Binding a strand edge on a universal stress protein

An exposed β-strand offers backbone hydrogen bonds to almost any strand that lines up beside it, so a selective partner must also suit the surrounding side chains. Here those come from helices and loops that mix greasy surface with acidic and basic groups. The target is a universal stress protein family member from Ilumatobacter, possibly one domain of it, and the binder is a 70-residue miniprotein.

Target sequence: MNTPTPSTEPTATSTDRATVVLVDPTSPDGETSLDALHDADRHVLIVVLTSGRACNALRNRAHDQGVSVTSAAWSYLEEVALRVSRSGRVVGTIVASGPDAAYELISVVAEHPCERIVLPASTARIDRMLPRRLTRQTPVVVETAAFASA

Starting binder: MKIIIESDKFGDLIRITARLEKPEDGKVIAELRIYYDPDNKDPEYQRFVVKTLEYFLEAAKKRIKAAEKA

Structure prediction before any mutation:
């Protein structure tokens, strides 16, 4: 029975475990994973993929900025990190360039102790099997964020 | 393997970059960027920043060991 201290803030007081958040710059539904963060999520790793559907949005960004797709991905994550960092969280960012989303996310949670993976609502349209593939390969809790309001 | 850790100002934050490269061609094998608020005095915040870098380095050690095995 561990009621005295850690029961009110279970992850913030006793664990180094991160929440891994996948973001997709294609539409607002690709960032709903950020909206699913709790106050208790004190350690956040934000991942963007440069392959698949996100690649088109990043390629357009790269073209408009006159940079590589990888640089555009980092530039996108800077904007996201600023929004998330204002809440006093430790924010890390990772650009994942491999073609397999499940493999990339499994690699992140293998390297960083992680309590949950949050996928954006757009996952339901782009890769509806991704949550299942992750659940088969890691005991880490996998959540899919709700669609954005309106 | 070449390990790089560097920092620069990013608005009111400090951007800490950790990167692992192949020494022969500079190909980036892994990279992590942390957006660090130097005004946050919470010891747990500071500890989490350090731990994130330590986990990156532990992963780099595993990659070096894997390369020796091949």

All structures and binding effects here are computed, not measured, and may be mistaken. At the start, the binder's third strand pairs with the target backbone at Val91 and Thr93, while its helix lies over the target's Val90 and nearby loops. Every mutation is in the binder, and each candidate is built from, and compared with, the best design so far.

The first candidate combines Leu32→Met and Arg47→Phe. Leu32, on the pairing strand, rests against target Gly92 and Ile94, and Arg47, on the helix, forms a salt bridge with target Asp16. It scores level with the start, which stays in place. Met32 reaches target Leu45, Ile94 and His112, while Phe47 finds no lasting partner. Either the salt bridge matters little or the new contacts offset its loss.

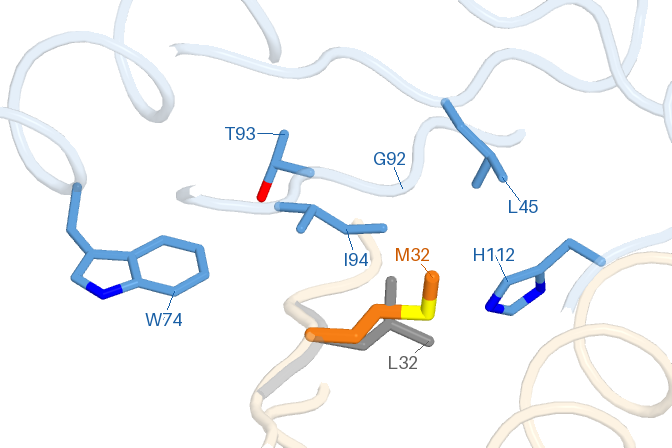
Leu32→Met, with the old side chain gray, the new one orange, and target residues, including Leu45, Ile94 and His112, blue. Each close-up shows one of several predicted models, with close polar atoms joined by dashes; the description keeps to bonds found in a majority of the models.

Next come Gly11→Glu, in a loop with no steady hold on the target, and Leu32→Ile, at the contact with target Gly92 and Ile94. The modelled interaction gets stronger, and both mutations are carried forward. Ile32 keeps the same partners, Glu11 lies against target Leu82, and binder Leu13 now meets target Leu82 and Ser85. Fuller cover of that helix may help, as may isoleucine's preference for strands, but the effects are not separated.

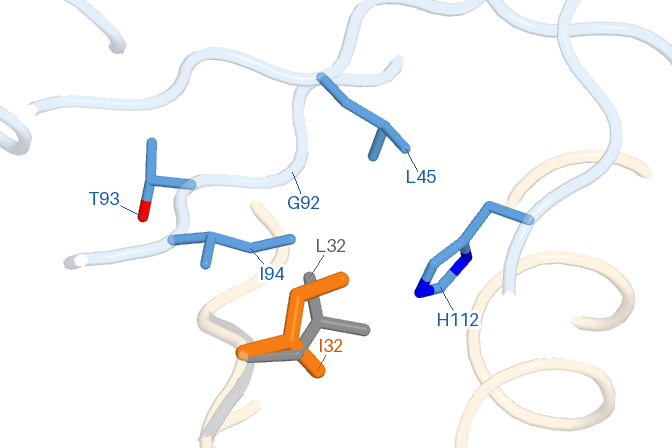
Leu32→Ile beside target Gly92, Thr93 and Ile94.

Phe10→Tyr, Arg33→Thr and Arg47→Glu are tried together. Phe10 covers target Glu78 and Leu82, Arg33 leans on target Trp74 while hydrogen-bonding to Thr93, and Arg47 pairs with target Asp16. This candidate scores below the best design so far. Tyr10 keeps its neighbours and Thr33 its hydrogen bonds, but the Trp74 contact and the salt bridge are gone. Uncovering the indole ring could be costly, and so could placing an acid near Asp16.

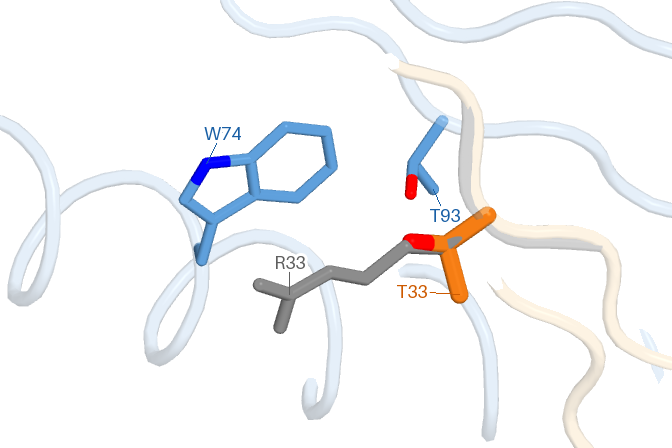
Arg33→Thr with target Trp74 and Thr93.

Arg33→Gln changes the same contact with target Trp74 and Thr93, alongside Asn40→Asp in a loop with no steady target partner. By the model, binding is about as likely as before, and neither is kept. Gln33 still reaches Trp74 and preserves the backbone pairing, though it loses the additional hydrogen bond to Thr93. Asp40 only brushes target Arg42. Position 33 apparently does not need a positive charge.

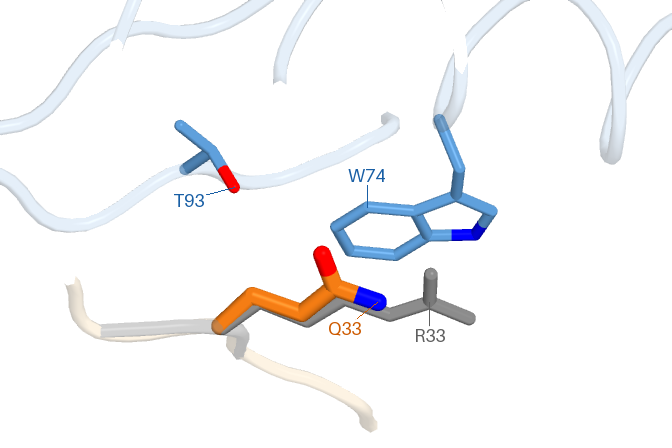
Arg33→Gln next to target Trp74 and Thr93.

Leu13→Phe enlarges a second-strand residue touching target Leu82 and Ser85, and Ala30→Lys lengthens a third-strand residue with no regular contact. The modelled interaction is essentially unchanged, so the pair is set aside. Phe13 extends to target Arg86, and Lys30 makes a salt bridge with target Glu111. These additions may gain little because exposed groups must give up water to form them.

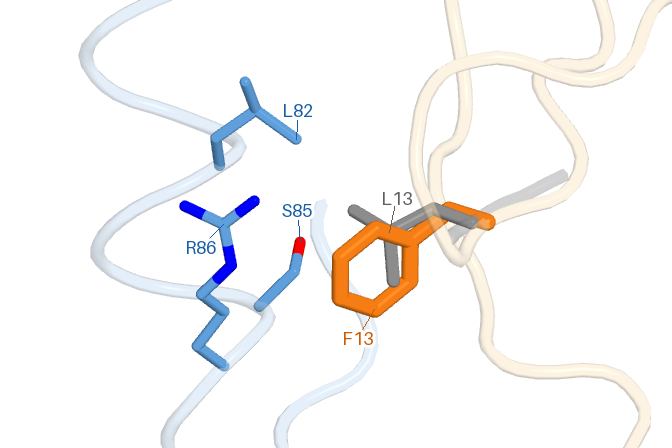
Leu13→Phe against target Leu82, Ser85 and Arg86.

Glu11→Gly and Ile32→Leu restore the starting residues, joined by Arg33→His. Before the change, Glu11 touches target Leu82, Ile32 touches Gly92 and Ile94, and Arg33 meets Trp74 and Thr93. The candidate scores alongside the best design so far and does not replace it. Gly11 loses Leu82, Leu32 keeps both partners, and His33 retains Trp74 and the backbone pairing. Either histidine compensates for the reversions or the earlier advantage is modest.

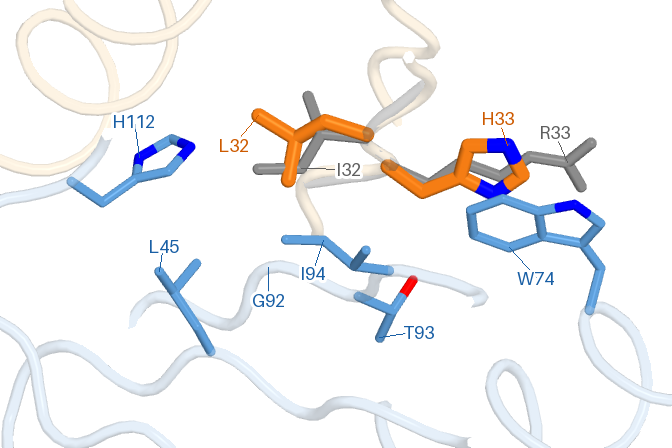
Ile32→Leu and Arg33→His near target Trp74, Gly92, Thr93 and Ile94.

The next candidate carries Phe10→Gly, Tyr35→Glu and Ala59→Glu. Phe10 lies over target Glu78 and Leu82. Tyr35, on the pairing strand, spans target Glu78, Ala81 and Thr93 and bonds to Val91 through its backbone. Ala59, on the helix, touches target Glu111. The candidate is far less likely to bind, by the model, and no reliable placement emerges. With no contacts to read, plausible causes are the loss of two aromatic rings and the arrival of acids near Glu78 and Glu111.

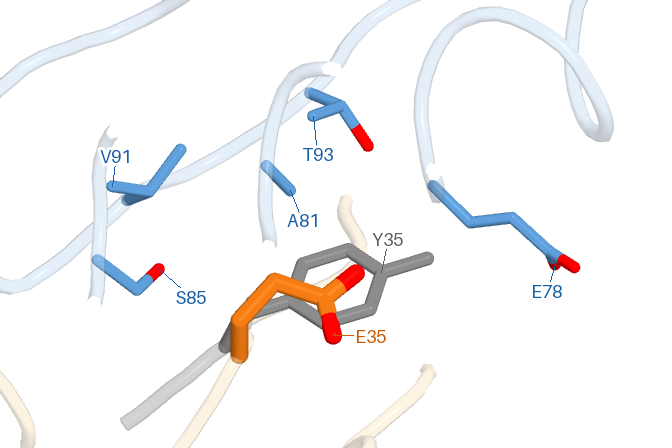
Tyr35→Glu, overlaid on the earlier design's pose, with target Glu78, Ala81, Val91 and Thr93.

Arg15→His alters a second-strand salt bridge to target Glu78, Tyr35→Met the ring spanning target Glu78, Ala81 and Thr93, and Ala59→His the contact with target Glu111. The modelled interaction gets much weaker. Each histidine hydrogen-bonds to its glutamate, and Met35 keeps the backbone pairing but trades Thr93 for Ser85. Binder Glu11 also loses target Leu82, and Leu13 loses Ser85. A flexible chain may replace the flat ring poorly, though the lost charge pair could matter too.

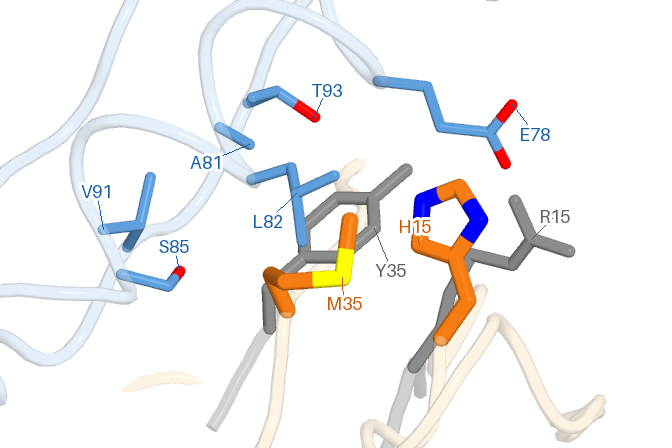
Tyr35→Met and Arg15→His facing target Glu78, Ala81, Ser85 and Thr93.

Phe10→Val, Ala30→Lys and Tyr55→Asn follow. Phe10 sits on target Glu78 and Leu82, Ala30 has no steady partner, and Tyr55, on the helix, rests on target Pro113. This combination scores above the best design so far and takes its place. Val10 keeps both contacts, Asn55 meets target His112, and Lys30 pairs with target Glu111 as binder Arg63 lets go of it. Binder Glu11 gains a salt bridge to target Arg86 and Tyr35 a hydrogen bond to Glu78, although Leu13 leaves Ser85. Smaller side chains may let these polar groups settle better. Lys30 brought no gain in its earlier pairing, and no single mutation can be credited.

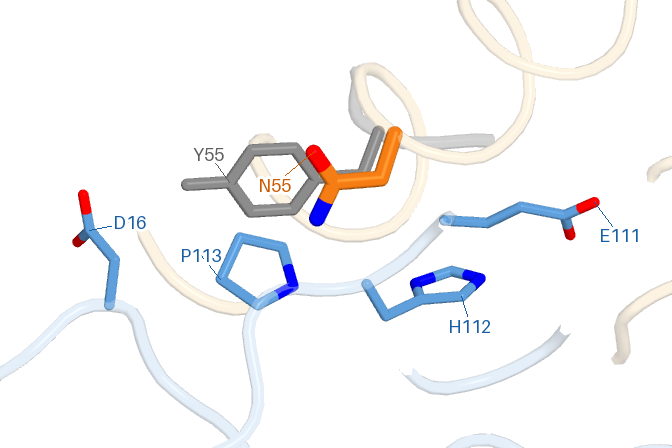
Tyr55→Asn near target Glu111, His112 and Pro113.

On this new background come Val10→Met, Glu11→Tyr and Tyr35→Ile. Val10 touches target Glu78 and Leu82, Glu11 meets Leu82 and Arg86, and Tyr35 holds Glu78, Ala81 and Thr93. Binding becomes less likely, by the model. Met10 keeps its partners, but Tyr11 makes no lasting contact, and Ile35 retains only the Val91 backbone pairing while shifting to target Ser85. Losing both polar links to the target helix is a reasonable explanation.

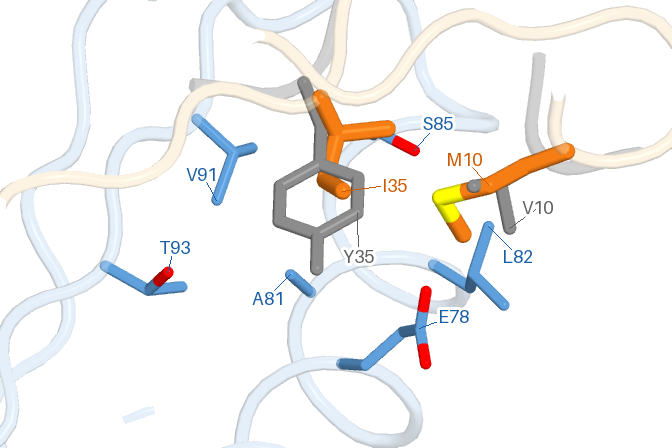
Tyr35→Ile and Val10→Met beside target Glu78, Leu82 and Ser85.

Tyr45→Asn and Ala59→Val both lie on the binder helix, where Tyr45 covers target Gly88, Arg89 and Val90 and Ala59 touches target Glu111. The modelled interaction holds steady, and the best design so far stays. Asn45 hydrogen-bonds to the Gly88 backbone and still touches Val90, while Val59 remains against Glu111. A well-placed polar bond may make up for the smaller surface.

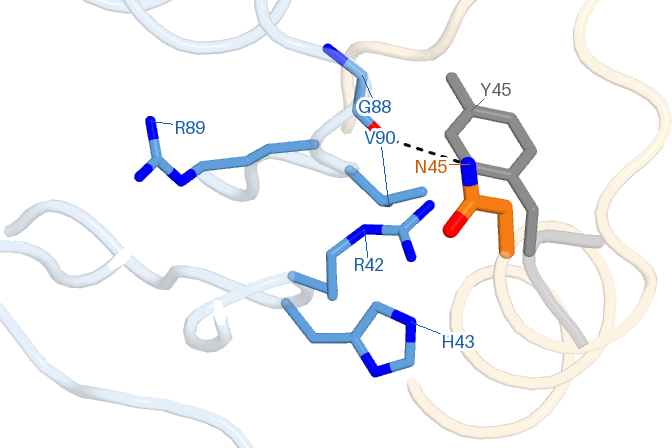
Tyr45→Asn at target Gly88, Arg89 and Val90.

Glu31→Gln neutralizes a strand residue lying against target Trp74, and Glu44→Asp shortens a helix residue that grazes target Thr15. The candidate scores about the same and is not adopted. Gln31 keeps the Trp74 contact, and Asp44 has no steady partner. Neither the charge at position 31 nor the reach at 44 appears important.

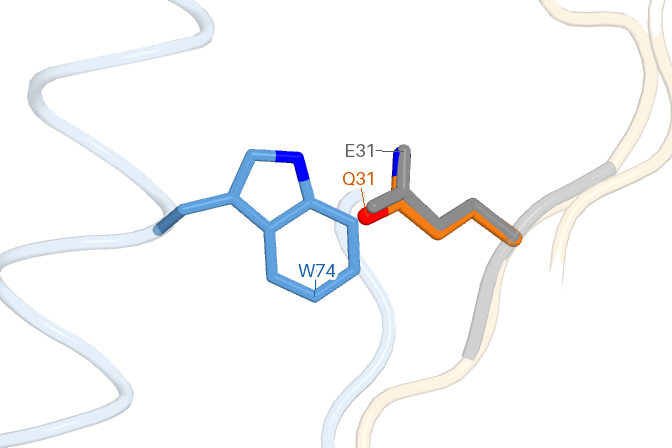
Glu31→Gln against target Trp74.

Ile34→Lys and Tyr35→Ile change neighbours on the pairing strand. Ile34 only skims target Val90, Val91 and Gly92, whereas Tyr35 engages target Glu78, Ala81 and Thr93. The result scores far below the best design so far. Lys34 hydrogen-bonds to target His43 and touches Val90. Ile35 keeps the backbone pairing and meets target Ala81 and Leu82, but loses Glu78 and Thr93. The missing tyrosine is again suspect, and a charge at a formerly hydrophobic position may add to the cost.

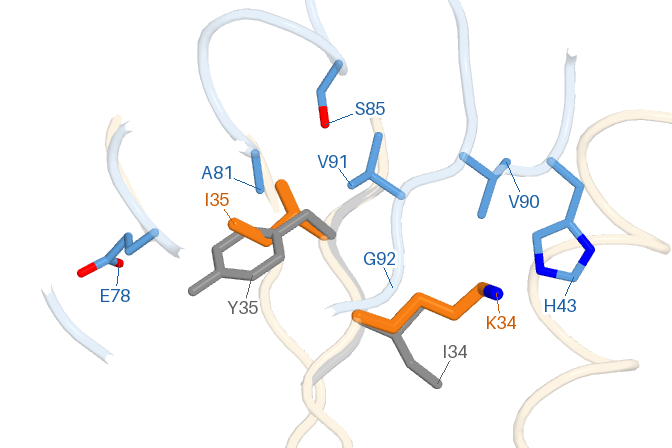
Tyr35→Ile and Ile34→Lys with target His43, Glu78, Ala81 and Val90.

Another candidate joins Val10→Asn, Glu31→Asp and Ile34→Met. Val10 contacts target Glu78 and Leu82, Glu31 contacts Trp74, and Ile34 lightly meets the target strand. The modelled interaction weakens sharply. Yet Asn10 hydrogen-bonds to Glu78 and still touches Leu82, Asp31 stays on Trp74, and Met34 skims Val91 and Gly92. The contacts do not explain the drop. Replacing two β-branched residues and introducing asparagine and aspartate, both poor strand formers, might unsettle the binder's sheet.

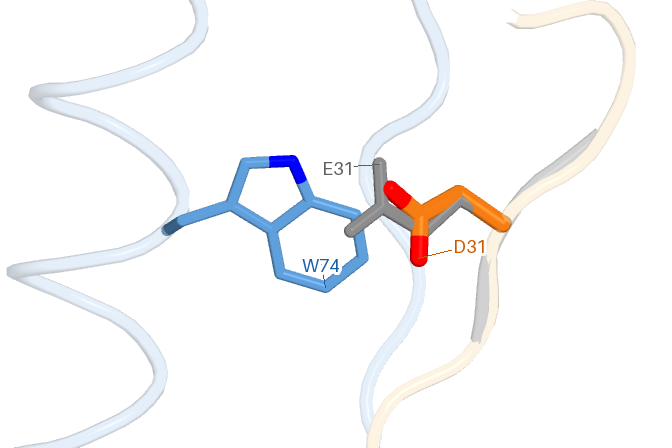
Glu31→Asp beside target Trp74.

Glu11→Arg reverses the charge of a residue touching target Leu82 and paired with Arg86. With it come Val49→Ser, at a contact with target Val90, and Phe56→Met, at a faint one with target His112. This candidate is less likely to bind, by the model. Arg11 keeps Leu82 but puts its positive charge near Arg86. Ser49 hardly reaches Val90, and both Met56 and binder Asn55 lose touch with His112. Repulsion and thinner hydrophobic packing could each contribute.

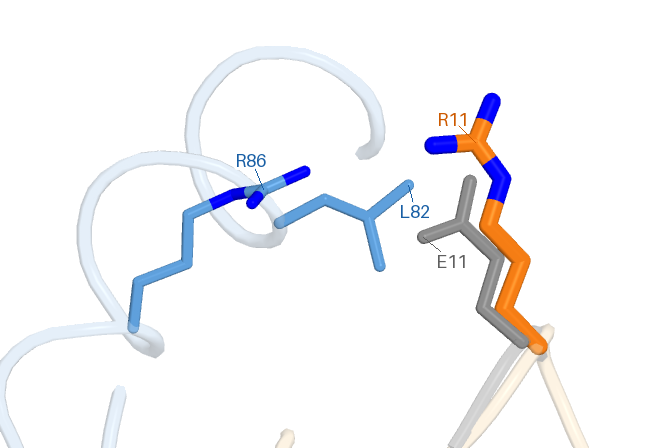
Glu11→Arg near target Leu82 and Arg86.

Arg33→Leu and Tyr35→Ser replace the residues whose backbones pair with target Thr93 and Val91, and whose side chains meet Trp74 and the Glu78–Ala81 patch, respectively. The candidate scores far below the best design so far, and its position on the target is uncertain. Serine is probably too small to fill the tyrosine's space, though a cost from Leu33 cannot be excluded.

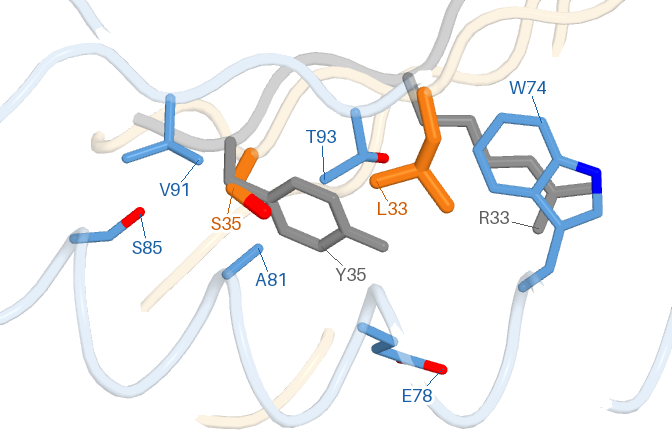
Tyr35→Ser and Arg33→Leu with target Trp74, Glu78, Ala81 and Thr93.

Glu44→Asp, Tyr45→Trp and Phe56→Leu all fall on the helix. Glu44 and Phe56 make glancing contacts with target Thr15 and His112, respectively, while Tyr45 covers target Gly88 through Val90. The modelled interaction gets weaker. Asp44 meets target Pro10 and Thr15, but Trp45 only grazes Val90 and Leu56 has no steady contact. Since asparagine is tolerated at 45, the bulky indole may simply fit the loop badly. Phe56 may also support the binder's own fold.

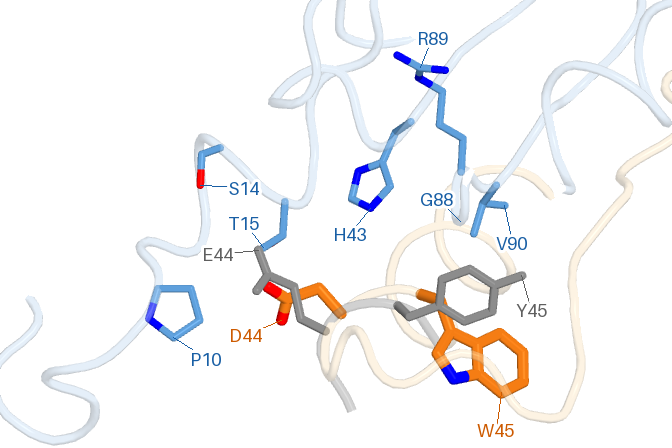
Tyr45→Trp and Glu44→Asp near target Pro10, Thr15, Gly88 and Val90.

Glu31→Gly removes a side chain resting on target Trp74, and Arg47→Ser shortens the partner of target Asp16. By the model, the chance of binding hardly moves, and neither is kept. Gly31 is only marginally in contact, and Ser47 finds no partner. Binder Arg33 gives up its additional Thr93 hydrogen bond and gains a salt bridge to target Glu78, while Glu44 bonds to target Thr15. Both original contacts look dispensable, perhaps because neighbours compensate.

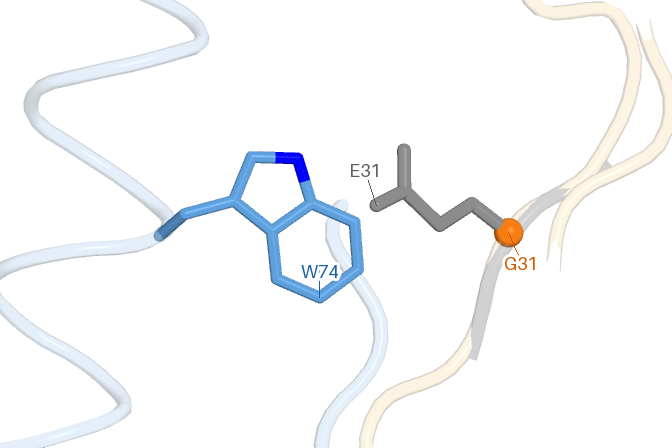
Glu31→Gly next to target Trp74.

The best design overall carries Phe10→Val, Gly11→Glu, Ala30→Lys, Leu32→Ile and Tyr55→Asn. It scores above the start, and its interface is predicted with confidence.

Final binder: MKIIIESDKVEDLIRITARLEKPEDGKVIKEIRIYYDPDNKDPEYQRFVVKTLENFLEAAKKRIKAAEKA

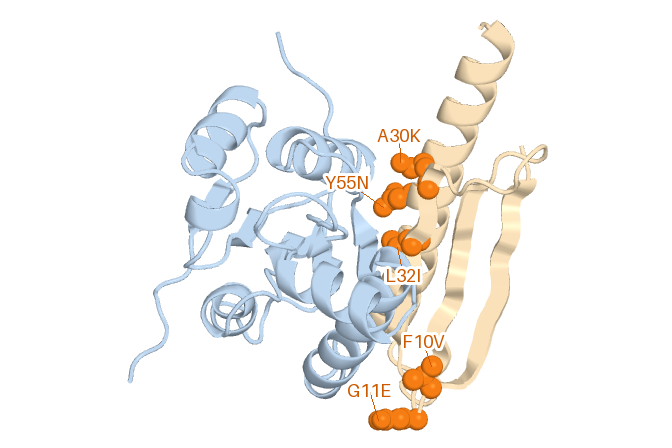
The final complex, with the target pale blue, the binder pale orange, and side chains that differ from the start as orange spheres.

For this target, the predictions favor a binder strand paired with target Val91 and Thr93, with tyrosine at binder position 35 covering target Ala81 and hydrogen-bonding to Glu78. Every candidate lacking that tyrosine scores lower, although each has other mutations too. Along the same strand, they favor a hydrophobic residue at 32 against target Ile94, isoleucine at 34, and a side chain at 33 that reaches target Trp74, such as arginine, glutamine or histidine.

Around the strand, the favored design covers target Leu82 with binder Val10 and Leu13, and target Val90 with binder Tyr45, Phe48 and Val49, while binder Thr52 hydrogen-bonds to target His43. Its charges are complementary: binder Glu11 faces target Arg86, Arg15 faces Glu78, and Lys30 faces Glu111. Positions 31, 44 and 47 look more forgiving, and asparagine serves at 45 and 55.

The predictions argue against like charges facing each other, tryptophan at 45, serine at 49, and replacing Ile34 or Phe56, though these warnings all come from combined mutations. An added contact alone is no assurance of stronger predicted binding.